An exposed β-strand beside a helix poses a mixed chemical problem: backbone groups need hydrogen-bond partners, while neighbouring acidic and nonpolar side chains call for quite different surroundings. The target, the UPF0145 protein LPC_0273 from Legionella pneumophila, presented such a site to a 68-residue minibinder. All structures and binding effects described here were computed, and none was measured.

Target sequence: MTMMITTGNSFEGKVIKQYLGIVRGIVVRSPTISQGLMGGLKSIVGGKIGAYSQMCEHAREEAFQLMIEHAQALNANGIIAMRYDTGEIGQAGTEVLCYGTAVII

Starting binder sequence: ERYVRLHVRVLLNGDEVIEVTPIDSRAAFEAAIAAAPAEPDEPLGRTVATTTIDADGNRVTDRFRVLQ

Here is the predicted structure of the unmutated complex.
Amino acid sequence: MTMMITTGNSFEGKVIKQYLGIVRGIVVRSPTISQGLMGGLKSIVGGKIGAYSQMCEHAREEAFQLMIEHAQALNANGIIAMRYDTGEIGQAGTEVLCYGTAVII
Amino acid sequence: ERYVRLHVRVLLNGDEVIEVTPIDSRAAFEAAIAAAPAEPDEPLGRTVATTTIDADGNRVTDRFRVLQ
Repeated sequence: MTMMITTGNSFEGKVIKQYLGIVRGIVVRSPTISQGLMGGLKSIVGGKIGAYSQMCEHAREEAFQLMIEHAQALNANGIIAMRYDTGEIGQAGTEVLCYGTAVII
Repeated sequence: ERYVRLHVRVLLNGDEVIEVTPIDSRAAFEAAIAAAPAEPDEPLGRTVATTTIDADGNRVTDRFRVLQ
């Protein structure tokens, strides 16, 4: 099923028929998660920063997918006001959040 | 496994609009990637990015993903 997603409040040429409320995907990653395998890859491709960037990109994409699954569970075909956010969970973890408002258009 | 196309438009006001469209089969998915310019792979799947400017001035990019 096609899903329309925007960081804005509407879709040009579309009418929002129903607002279904917030949907979100949350992924928790630790900066100290085992970096052994990724550390080896960073040495080959230019150091530790590459491995951390790859973990961050993976977390954002997973959060995005989880947000879509949440919207689909509500029978939404659209998501407006999409944002990413991050937060800390204790000393060792970082939350990656993707959220928005599910709608029917 | 679900195969999708992400059609991303960056509007002049800076907002993004993303259309997520299923691709019916692995064969159709691989054909779509093969027809696109070469781009770096992503950890979860291939990223194929062709940046064009549409008639309204929006920056348009297609990407291809495998979703769980």

The binder's second strand paired with the target's N-terminal segment, with binder Glu16, Ile18 and Val20 bonding backbone to backbone with target Thr7, Ile5 and Met3. Along the target helix, binder Ile18 lay against Phe64, while binder Arg2 and Arg65 formed salt bridges with Glu69 and Glu61, respectively. Each variant carried replacements in the working design, the best binder so far, and was compared with it. Residues below belong to the binder unless assigned to the target.

## Variant 1

A27E with L44D: no predicted change in binding. Loop residue Leu44 had rested against target His58 and Glu61, contacts the aspartate gave up, while helical position 27 had no steady contact either way. The leucine's packing therefore seemed dispensable here, and the starting design was kept.

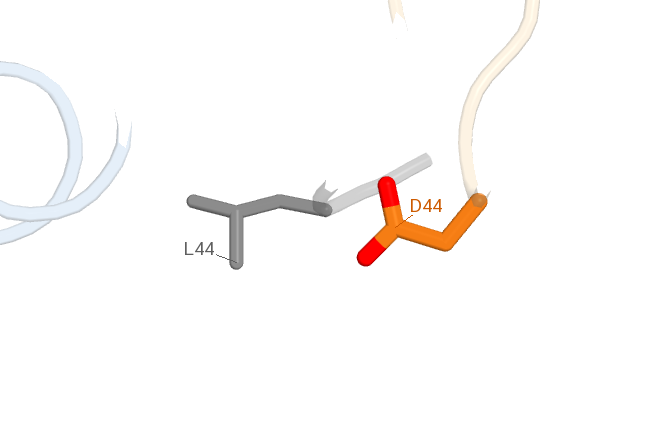
L44D, with the old binder overlaid on the new pose, the old side chain gray and the new orange; no target residue (blue in other close-ups) is near enough to appear. Dashes in these pictures mark polar contacts in a single prediction; only those that persist from model to model count as bonds in the text.

## Variant 2

V17E, P22E, P43L and D56N left predicted binding essentially where it was. In the pairing strand, Glu17 kept valine's contact with target Phe11 and bonded to the backbone of target Glu12, while Glu22 exchanged packing for backbone pairing with target Met1. In the loops, Leu43 engaged target Gln54 and Asn56 grazed target Glu12. Hydrogen bonds lost from Arg2 and Gln68 may have offset these gains.

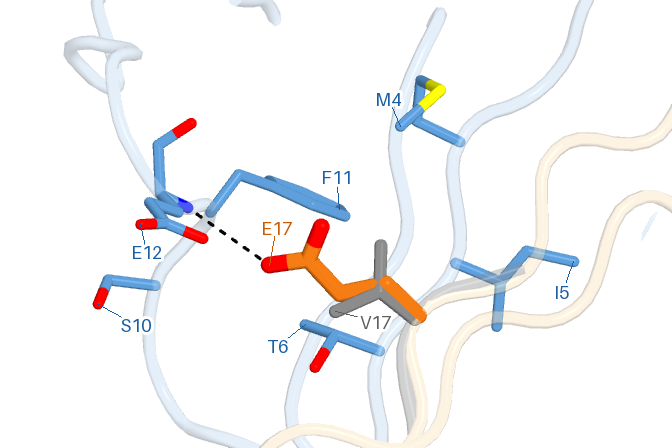
V17E beside target Ser10, Phe11 and Glu12.

## Variant 3

With T21L and E42K introduced, the working design remained by far the better predicted binder. The variant could not be placed reliably on the target. Strand residue Thr21 had only brushed target Thr2, and loop residue Glu42 had no steady partner, so the contacts did not explain the loss.

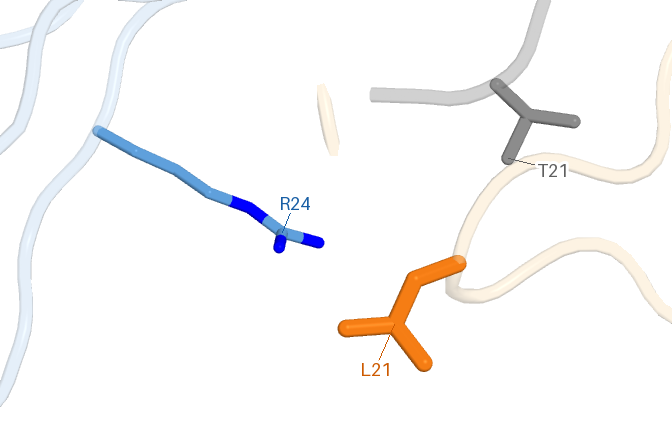
T21L near target Arg24, with the old binder overlaid on the new pose.

## Variant 4

Once D15T, E16H, P43S and Q68H were made, the predicted interaction was severely undermined, and no trustworthy binding mode emerged. Asp15 and Glu16 had both bonded to target Thr7, and Gln68 to target Gln65. Disturbing that end of the pairing strand was one possible cause, although no replacement could be singled out.

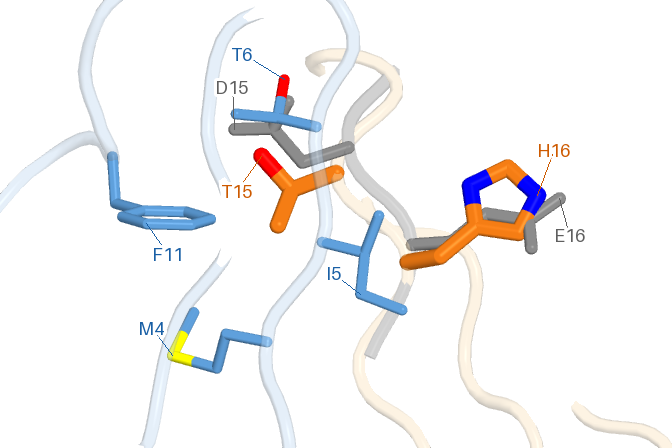
E16H and D15T near target Ile5, Thr6 and Phe11, with the old binder overlaid on the new pose.

## Variant 5

E16P with L67H: a far worse predicted binder, with an uncertain position on the target. Proline lacks an amide hydrogen and restricts the backbone, so it plausibly disrupted pairing with target Thr7. Replacing Leu67, which had leaned on target Gln65, may also have contributed.

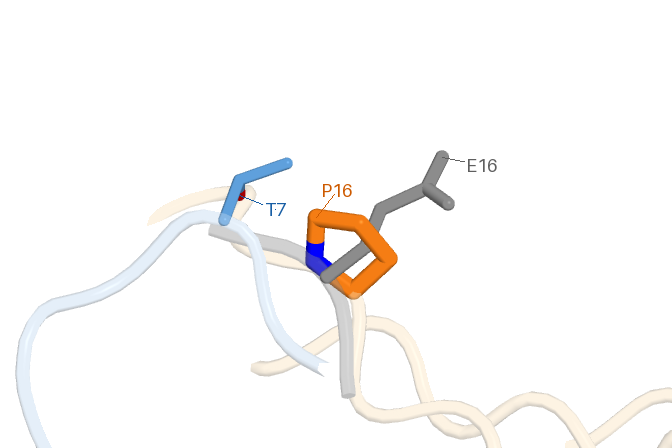
E16P near target Thr7.

## Variant 6

Together, L6R and P43E pushed predicted binding upward, and both entered the working design. Leu6, in the first strand, had made no lasting contact, whereas Arg6 formed a salt bridge with target Glu61 and lay against target Phe64. A long hydrocarbon stem with a cationic tip appeared well suited to these aromatic and acidic neighbours. Glu43 added a backbone hydrogen bond to target Gln54, which proline had only skimmed, so either replacement could have contributed.

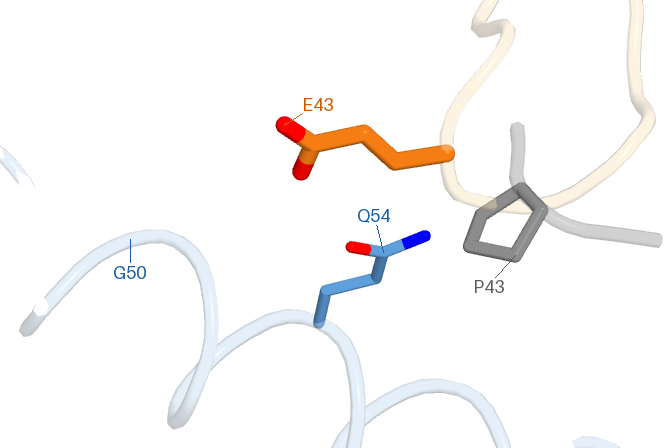
P43E beside target Gly50 and Gln54.

## Variant 7

With E16T and V20H in place, the working design was roughly matched as a predicted binder. Both positions kept their backbone pairing, which probably explained the tolerance. His20 also reached target Ile68, while packing against target Met1, Thr2 and Glu57 lapsed elsewhere.

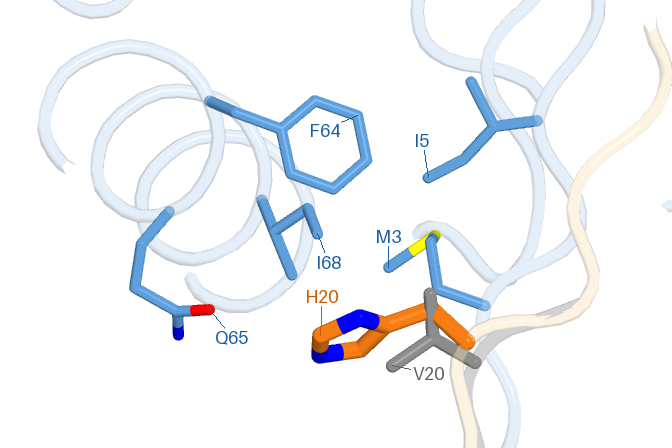
V20H among target Met3, Ile5, Phe64 and Ile68.

## Variant 8

Once H7R, P22F, L44D and R46Y were made, the modelled interaction was weakened. Phe22 extended proline's contact with target Met1 to target Gln65 and Ile68, but Asp44 traded leucine's packing for a hydrogen bond to target His58. Neither Arg7 nor Tyr46 engaged the target steadily. Because L44D had been tolerated in variant 1, the cause remained unclear.

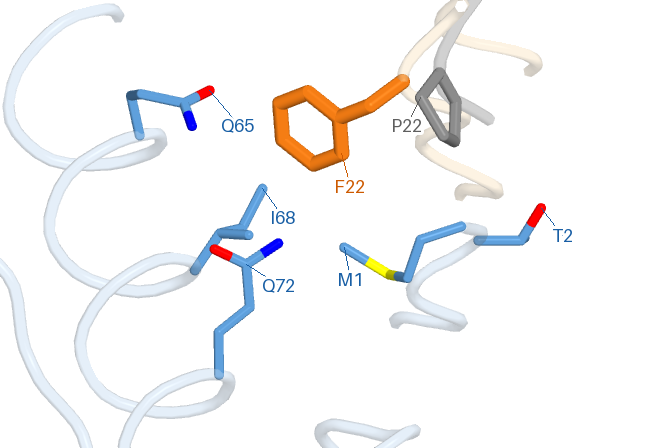
P22F among target Met1, Gln65 and Ile68.

## Variant 9

R6N, V17I, E43H and L44Y: a far worse predicted binder, for which no dependable complex was found. Asparagine is short and neutral, and could not reproduce the salt bridge from Arg6 to target Glu61. That was a plausible cause, although the other replaced residues had also contacted the target, at Phe11, Gln54, Glu57 and His58.

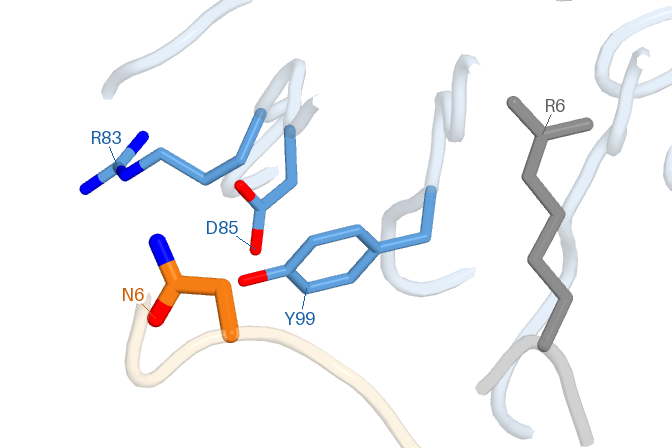
R6N near target Arg83, Asp85 and Tyr99, with the old binder overlaid on the new pose.

## Variant 10

In effect, V20N and E43Y moved predicted binding in neither direction. Asn20 preserved the pairing with target Met3 and touched target Ile68. Tyr43 gave up the backbone bond to target Gln54 and instead lay against it and target Ala51, suggesting that glutamate was not essential at this loop position.

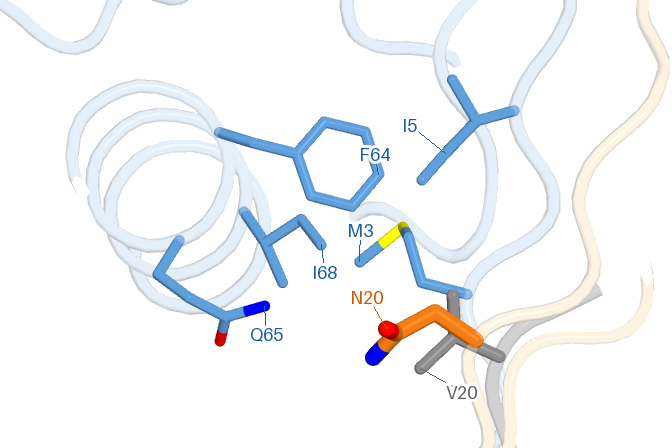
V20N among target Met3, Ile5, Phe64 and Ile68.

## Variant 11

When V8I and R65V were introduced, the variant about equalled the working design in predicted binding. Position 8 stayed outside the interface, while Val65, in the sixth strand, lost arginine's salt bridge to target Glu61. Arg6 still paired with that glutamate, perhaps making a second cation redundant.

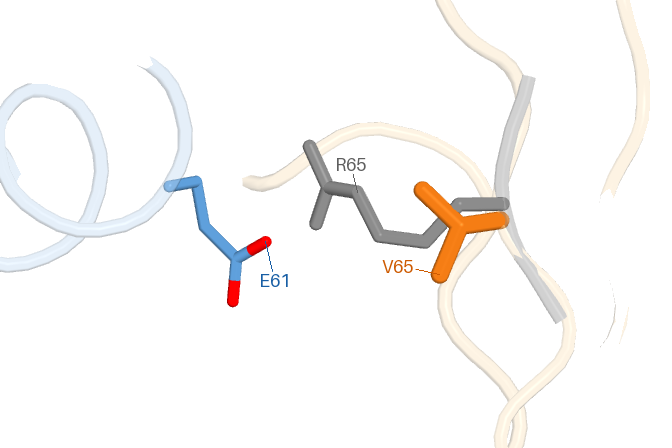
R65V near target Glu61.

## Variant 12

Once R6D and E43P were made, the computed interaction was badly undermined, leaving the binder's placement uncertain. Aspartate put a negative charge where arginine had met target Glu61, probably turning attraction into repulsion. Proline may also have prevented the backbone bond from position 43 to target Gln54.

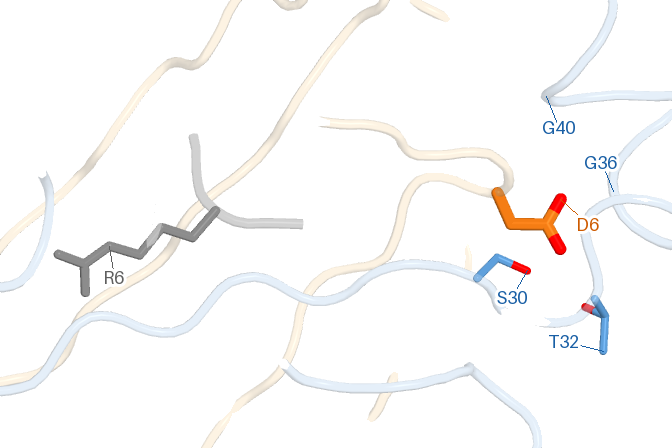
R6D near target Ser30, Thr32 and Gly36, with the old binder overlaid on the new pose.

## Variant 13

V8I with E16R: a slightly better predicted binder, which became the working design. Arg16 made the same backbone bonds to target Thr6 and Thr7 as glutamate had, and Ile8, like valine, had no steady partner. The contacts did not account for the small gain.

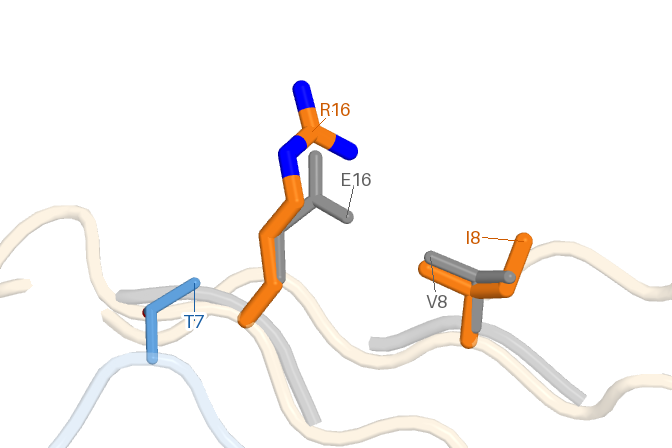
E16R and V8I, with target Thr7.

## Variant 14

Collectively, L12P, T47F, T50P and R63E raised predicted binding, and all were carried forward. The first three made no lasting target contact, and Glu63 sat near the like charge of target Glu61, so the interface offered no explanation. The two loop prolines might have stiffened the binder, but this remained conjecture.

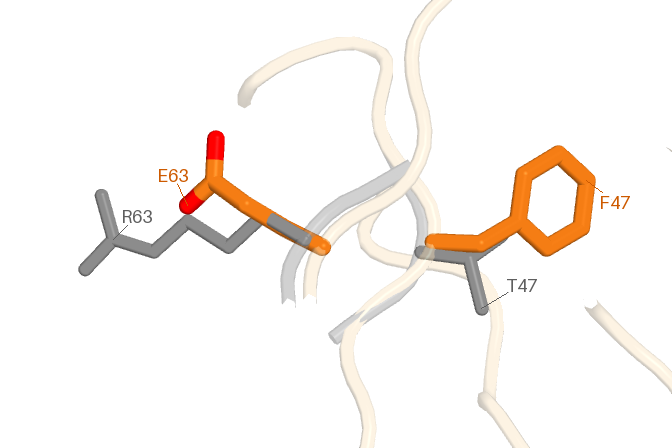
R63E and T47F, with no target residue near enough to be drawn.

## Variant 15

With R6L and E43L introduced, the working design was much the better predicted binder. Leu6 still met target Phe64 but lost the salt bridge to target Glu61, suggesting that nonpolar contact alone was a poor substitute. Leu43 shifted from target Gln54 to Gly50, however, and Ile18 lost its contact with target Phe64, so charge was not the only difference.

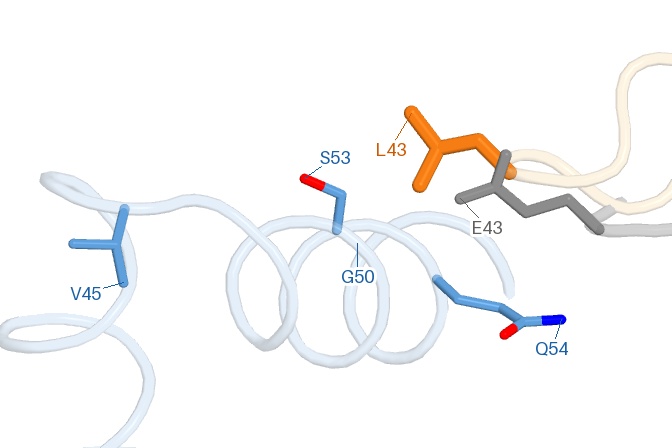
E43L near target Gly50, Ser53 and Gln54.

## Variant 16

Once R6L, A36G, E43P and E63R were made, the predicted interaction was greatly weakened. Leu6 again kept only its contact with target Phe64, Pro43 rested on target Gln54 and His58 without the backbone bond, and Arg2 lost its salt bridge. Helical Gly36 lay outside the interface. Arg63 removed the like-charge encounter with target Glu61, but any benefit was apparently outweighed.

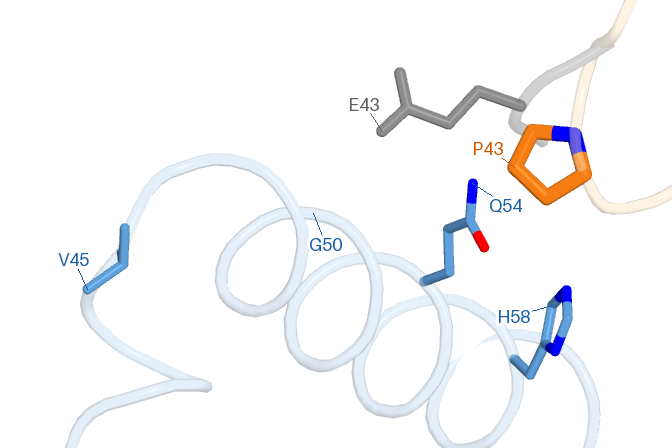
E43P near target Gly50, Gln54 and His58.

## Variant 17

R2Y with D15N: no appreciable change in predicted binding. In the first strand, Tyr2 exchanged the salt bridge with target Glu69 for a hydrogen bond to target Gln65. Asn15 retained aspartate's bond to target Thr7, so neither original charge appeared necessary.

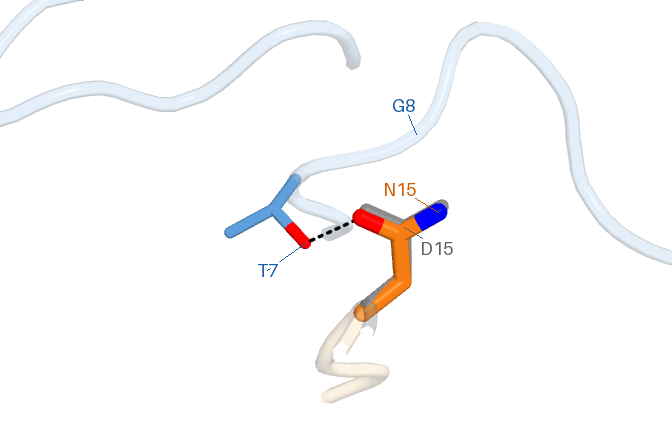
D15N beside target Thr7 and Gly8.

## Variant 18

Taken together, D15V, V17D, V20Y and T21F drove predicted binding sharply downward, and no reliable arrangement was obtained. Nonpolar residues replaced the hydrogen-bonding partners of target Thr7 and Thr2, a carboxylate replaced the valine against target Phe11, and position 20 grew bulkier. The combination probably exceeded what the pairing strand could accommodate.

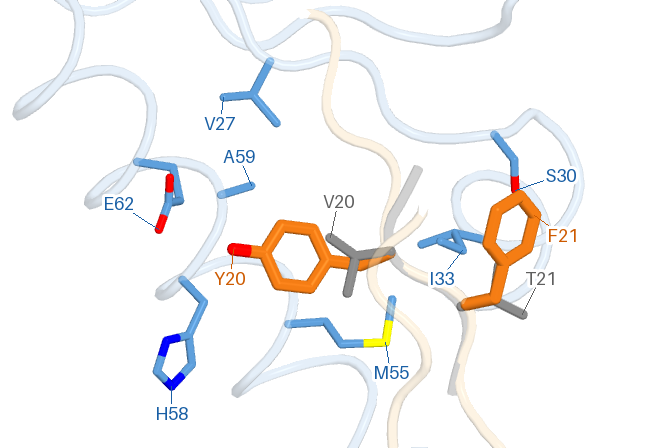
V20Y and T21F near target Val27, Met55 and His58, with the old binder overlaid on the new pose.

## The resulting design

Variant 14 was the best overall and was predicted to bind far better than the starting design. It carried L6R, V8I, L12P, E16R, P43E, T47F, T50P and R63E.

Final binder sequence: ERYVRRHIRVLPNGDRVIEVTPIDSRAAFEAAIAAAPAEPDEELGRFVAPTTIDADGNRVTDEFRVLQ

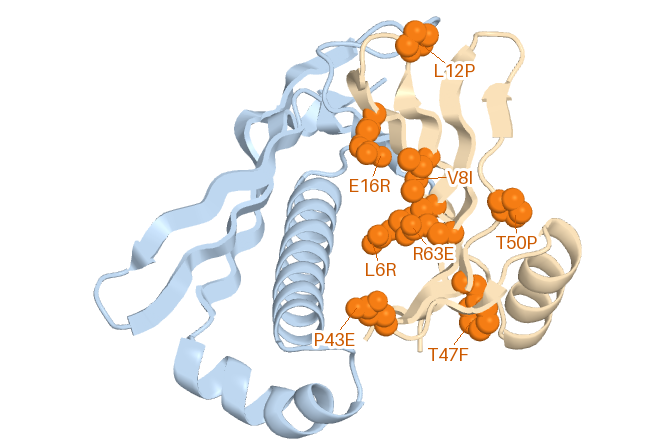
The final complex, with the target pale blue, the binder pale orange and side chains that differ from the start as orange spheres.

The predictions favored a binder strand paired through positions 16, 18 and 20 with target Thr7, Ile5 and Met3. Position 16 accepted glutamate, threonine or arginine, and position 20 valine, histidine or asparagine, suggesting that the backbone mattered most there. Around them, the favored designs kept a small hydrogen-bonding residue at 15, a side chain against target Phe11 at 17, threonine at 21, and the never-varied Ile18 against target Phe64.

On the helical side, the predictions favored arginine at position 6, spanning target Glu61 and Phe64. Every variant that removed it fared far worse, although each also altered position 43, where glutamate or tyrosine could serve beside target Gln54. The salt bridges from Arg2 and Arg65 appeared replaceable, and extra contacts alone did not ensure a gain. The predictions argued against a neutral or acidic residue at position 6, proline at 16, and wholesale changes of polarity and bulk along the pairing strand.